Student: The target is a HEAT repeat domain-containing protein: MGVSLKKIEKWEQKRKEKKLLSVLLNNGNDEIRIHAIRALASFDSLDVINSLVNLLRDRNPEIRLAAVETLGKIGSGKAVEFVKFMVEKESDEKVKEAAKNALAAIKEKAKQEESA

The starting design is a 94-residue minibinder: NDDDDDDDEEELLIDLKLLALYYANMVFQKLLIAKMNGDDDEEVDEEIAEEHMAEFIAEVRKNFIVTEDILDDAVDDLQDFIDGGKAYVAAFGQ

How does it sit?

Tutor: Its first helix lies along the target. Binder Glu11 and Asp15 form salt bridges with target Lys18, binder Leu18 and Leu21 cover the middle, and binder Phe28 and Leu32 meet target Phe82 and Phe85, respectively. Every structure and outcome here is computed, not measured.

Student: The first round changes binder aspartate 4 to tryptophan, leucine 21 to serine and methionine 36 to glycine. Is affinity gained?

Tutor: No, predicted affinity is about unchanged, so the start remains the baseline. Ser21 trades packing against target Ser51 and Asn54 for a hydrogen bond to the target's Asn50 backbone, and Gly36 loses target Phe85. New contacts elsewhere may compensate.

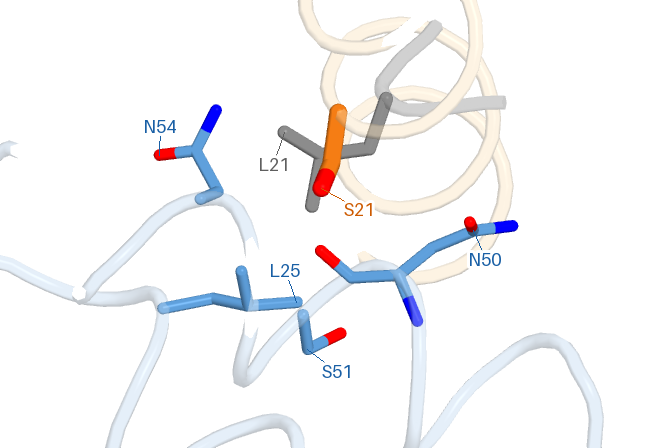
Leucine 21 to serine, with the old side chain gray, the new one orange, and target Leu25, Asn50, Ser51 and Asn54 blue. These views use one predicted model apiece and draw its polar contacts as dashes; the discussion ignores those that don't recur across predictions.

Student: Does the leucine 32 to isoleucine variant bind more tightly than the baseline?

Tutor: Yes, more tightly in the prediction, and it becomes the baseline. Ile32 keeps target Phe85 and adds neighboring Phe82. Branching nearer the backbone may suit this aromatic patch.

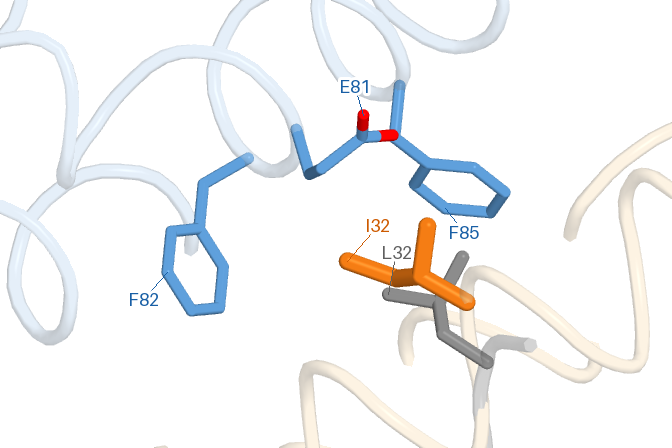
Leucine 32 to isoleucine, beside target Glu81, Phe82 and Phe85.

Student: Does the leucine 21 to lysine variant retain less affinity?

Tutor: Yes, it is predicted to retain far less. Lys21 exchanges target Ser51 for Leu25, probably placing a charge where it is poorly hydrated.

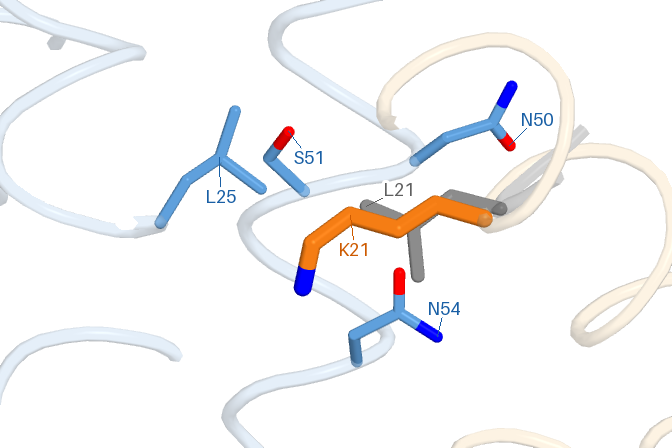
Leucine 21 to lysine, beside target Leu25, Ser51 and Asn54.

Student: Is the leucine 21 to methionine variant predicted to be the better binder?

Tutor: No, predicted worse. Met21 keeps leucine's partners and adds target Leu25, but binder Asn25 and Phe28 lose packing against target Asn50 and Val53. The longer chain may unsettle its neighbors.

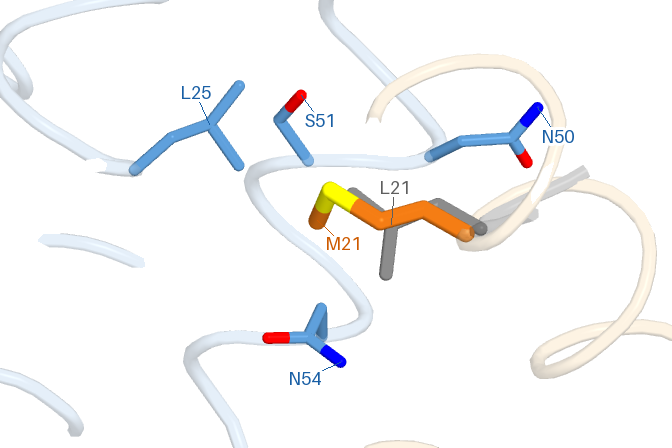
Leucine 21 to methionine, near target Leu25, Ser51 and Asn54.

Student: Do aspartate 6 to leucine and glutamine 29 to glutamate raise affinity?

Tutor: Yes, predicted affinity improves, and both carry forward. Asp6 had no steady partner, whereas Leu6 rests against target Lys18 and Lys19, and nearby binder Asp3 gains a salt bridge to target Lys7. Position 29 still touches target Phe82. Anchoring the loop could explain the gain, though neither edit is tested alone.

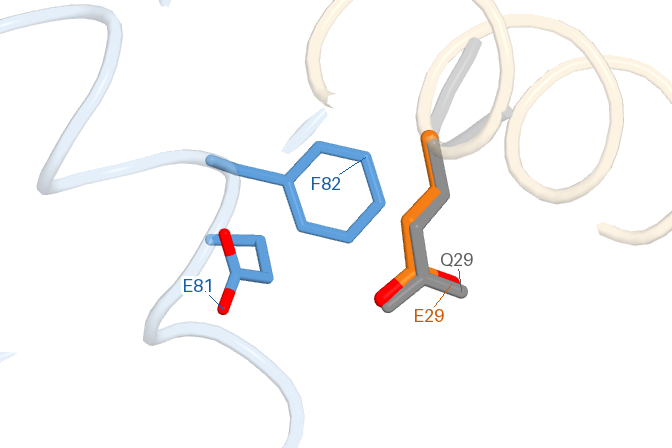
Glutamine 29 to glutamate, beside target Glu81 and Phe82.

Student: With aspartate 3 to glutamate, glutamate 11 to arginine and leucine 18 to isoleucine, is binding tighter?

Tutor: No, modelled binding is weaker. Glu3 keeps the bridge to target Lys7, but Arg11 replaces a bridge to target Lys18 with a like charge. Ile18 also loses target Leu21 and Leu25. Either loss could matter.

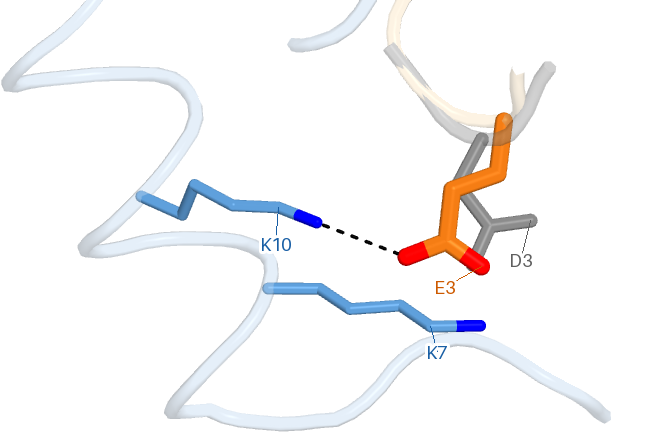
Aspartate 3 to glutamate, beside target Lys7 and Lys10.

Student: Do aspartate 15 to asparagine, phenylalanine 28 to alanine and glutamate 47 to lysine leave less affinity?

Tutor: No, expected affinity is about the same, and the baseline stays. Asn15 holds target Lys18 by a hydrogen bond instead of a salt bridge, and position 47 still has no steady partner. Ala28 gives up most packing against target Val53, Arg57 and Phe82, suggesting the ring is dispensable.

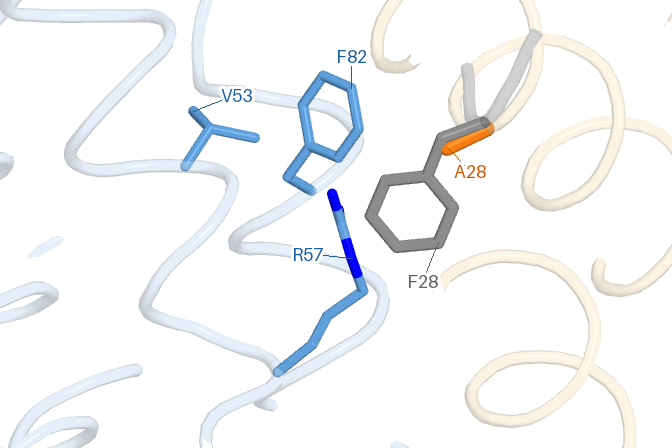
Phenylalanine 28 to alanine, beside target Val53, Arg57 and Phe82.

Student: Do isoleucine 32 to leucine, valine 66 to lysine and phenylalanine 81 to isoleucine make a better binder?

Tutor: No, it is predicted worse. The contacts explain little: Leu32 keeps the same partners, and binder positions 66 and 81 hardly engage the target before or after. The result does fit the earlier preference for Ile32.

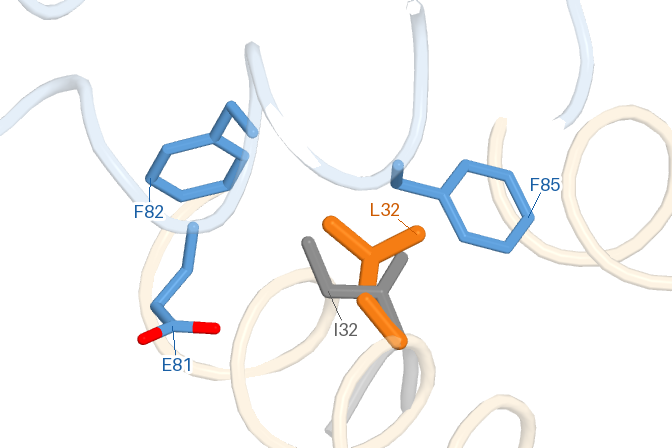
Isoleucine 32 to leucine, beside target Glu81, Phe82 and Phe85.

Student: Is there an affinity gain from aspartate 4 to arginine, leucine 18 to arginine and asparagine 25 to isoleucine?

Tutor: No, predicted affinity falls sharply, and the binder cannot be placed reliably, so only the old contacts offer clues. Asp4 paired with target Lys10 and Lys14, Leu18 met target leucines, and Asn25 hydrogen-bonded to target Asn50. The replacements plausibly spoil each match.

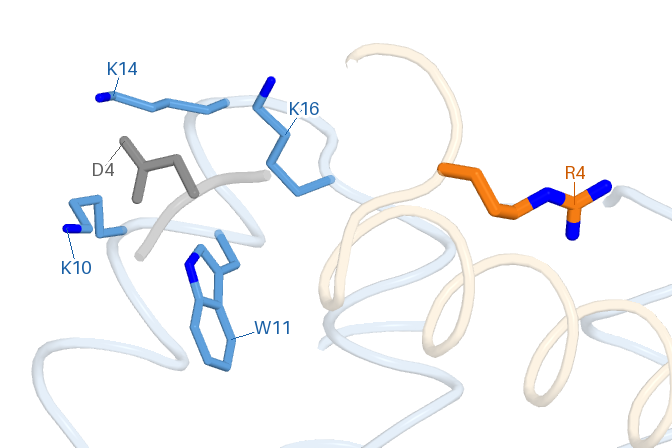
Aspartate 4 to arginine, laid onto the baseline's pose near target Lys10, Trp11, Lys14 and Lys16.

Student: Do leucine 6 to histidine, lysine 17 to glutamate and isoleucine 32 to tyrosine tighten binding?

Tutor: No, computed binding is far weaker, and the binder shifts. His6 leaves the target's lysines, Glu17 loses the hydrogen bond to target Asn26, and Tyr32 gives up target Glu81 and Phe82 while bonding to Glu88. Their individual shares are unclear.

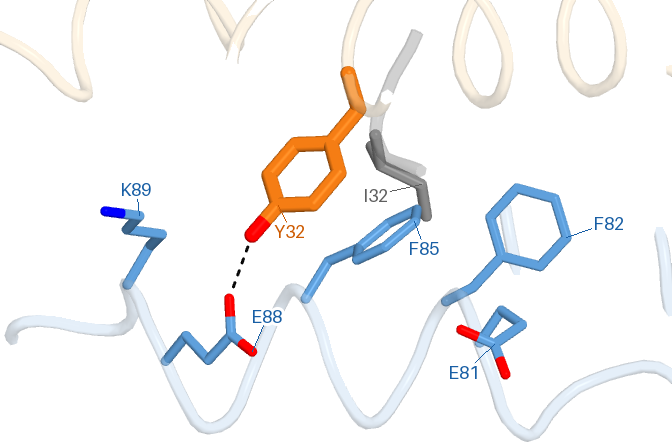
Isoleucine 32 to tyrosine, near target Phe82, Phe85 and Glu88.

Student: With glutamate 29 to glutamine and isoleucine 32 to leucine, is less affinity retained?

Tutor: Yes, less is predicted. Gln29 still meets target Phe82, but Leu32 loses target Glu81, and binder Val89 comes off target Phe85. Packing around this patch appears looser.

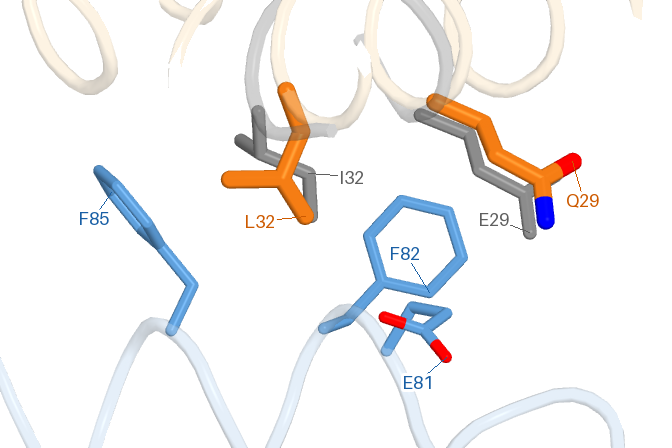
Isoleucine 32 to leucine and glutamate 29 to glutamine, beside target Glu81, Phe82 and Phe85.

Student: Is the variant with leucine 21 to aspartate and isoleucine 32 to tyrosine the better binder?

Tutor: No, predicted worse. Asp21 hydrogen-bonds to target Ser51 where leucine packed, and Tyr32 keeps only target Phe85. A partly buried charge and an oversized ring are both plausible costs.

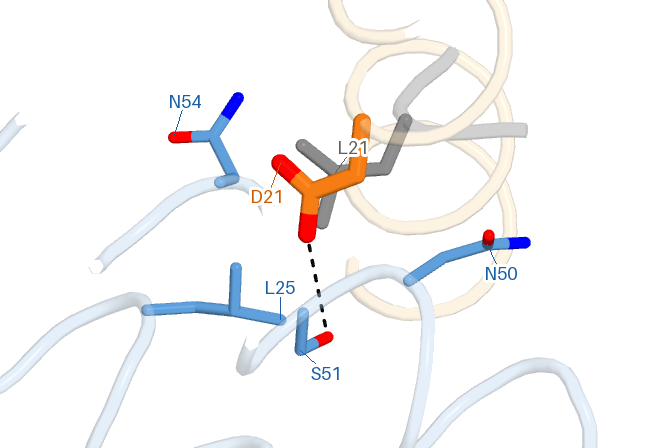
Leucine 21 to aspartate, near target Asn50, Ser51 and Asn54.

Student: This round changes tyrosine 22 to histidine, glycine 84 to aspartate and valine 89 to phenylalanine. Does affinity rise?

Tutor: No, predicted affinity is essentially unchanged, so none is kept. His22 swaps packing against target Leu46 for a hydrogen bond to target Asn50. Position 84 still only grazes target Arg57, and position 89 still meets target Phe85.

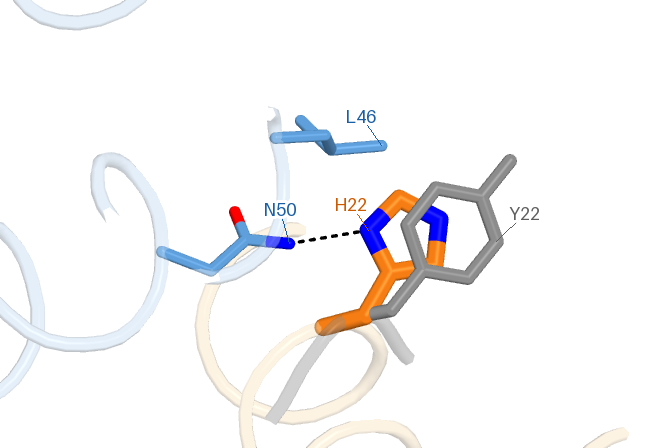
Tyrosine 22 to histidine, beside target Leu46 and Asn50.

Student: With leucine 21 to glycine and tyrosine 22 to proline, does it bind more tightly?

Tutor: No, far less tightly in the prediction. Gly21 loses nearly all of leucine's packing, and Pro22 meets target Asn50 instead of Leu46. Both residues also tend to destabilize helices, which probably adds to the cost.

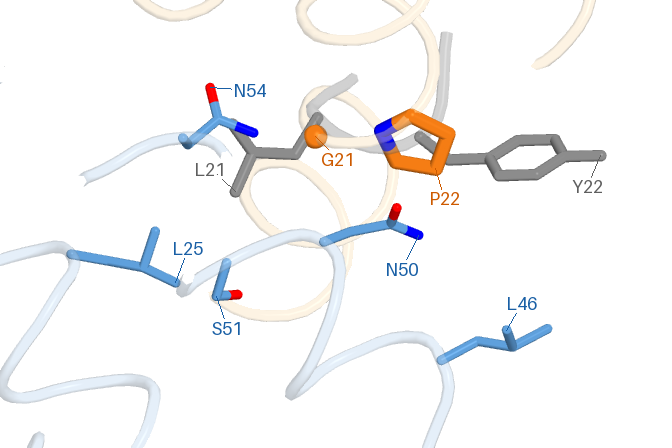
Leucine 21 to glycine and tyrosine 22 to proline, near target Leu46, Asn50, Ser51 and Asn54.

Student: Do leucine 21 to isoleucine, phenylalanine 28 to isoleucine and glycine 85 to tyrosine leave less affinity?

Tutor: No, the variant is predicted to hold more and becomes the baseline. Ile21 exchanges target Ser51 for Asn50, Ile28 keeps target Arg57 and Phe82, and binder Tyr85 reaches target Phe85, which glycine did not. Any of the three may contribute.

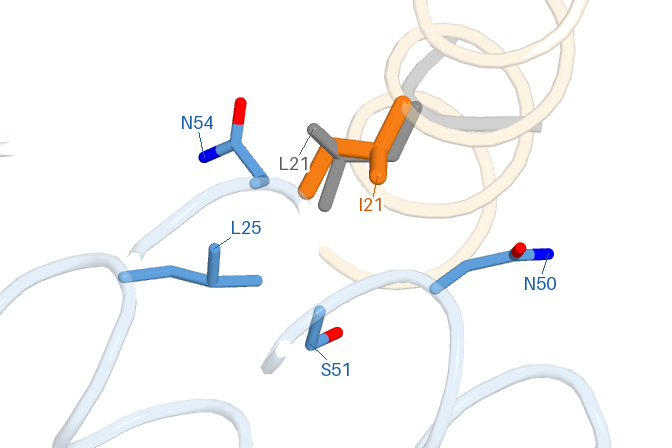
Leucine 21 to isoleucine, beside target Asn50, Ser51 and Asn54.

Student: Do isoleucine 28 to phenylalanine and glutamate 29 to glutamine give a better binder?

Tutor: No, predicted worse. Phe28 gains target Val53 and Phe85 but leaves Arg57, Gln29 loses target Glu81, and binder Asn25 loses its hydrogen bond to target Arg57. The larger ring may disturb this cluster, but its effect is not isolated.

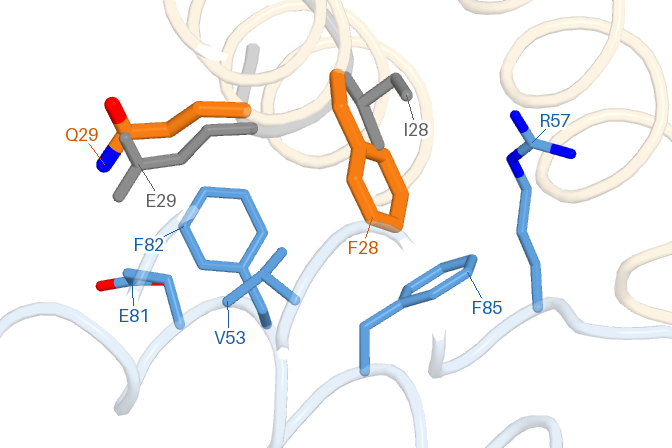
Isoleucine 28 to phenylalanine and glutamate 29 to glutamine, near target Val53, Arg57, Glu81 and Phe82.

Student: Which design comes out best?

Tutor: The one carrying Leu6, Ile21, Ile28, Glu29, Ile32 and Tyr85, with a confidently modelled interface and far better predicted binding than the start: NDDDDLDDEEELLIDLKLLAIYYANMVIEKLIIAKMNGDDDEEVDEEIAEEHMAEFIAEVRKNFIVTEDILDDAVDDLQDFIDGYKAYVAAFGQ

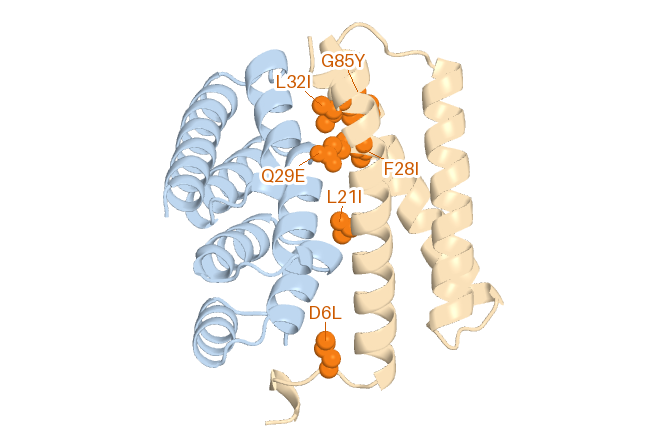
The final complex, with the target pale blue, the binder pale orange and side chains that differ from the start as orange spheres.

Student: What does this target want from a binder?

Tutor: The predictions favor acidic residues at binder positions 3, 4 and 11 facing the target's lysines, with Leu6 alongside. In the middle, they favor binder Leu18, leucine or isoleucine at 21, and a hydrogen-bonding Asn25. Around target Phe82 and Phe85, they favor packing from binder Ile28, Glu29, Ile32 and Tyr85, though only Ile32 shows a gain on its own.

They disfavor lysine or methionine at binder position 21. Judging from combined edits, they also disfavor positive charges facing the target's lysines, tyrosine at 32, and glycine with proline midway along the first helix.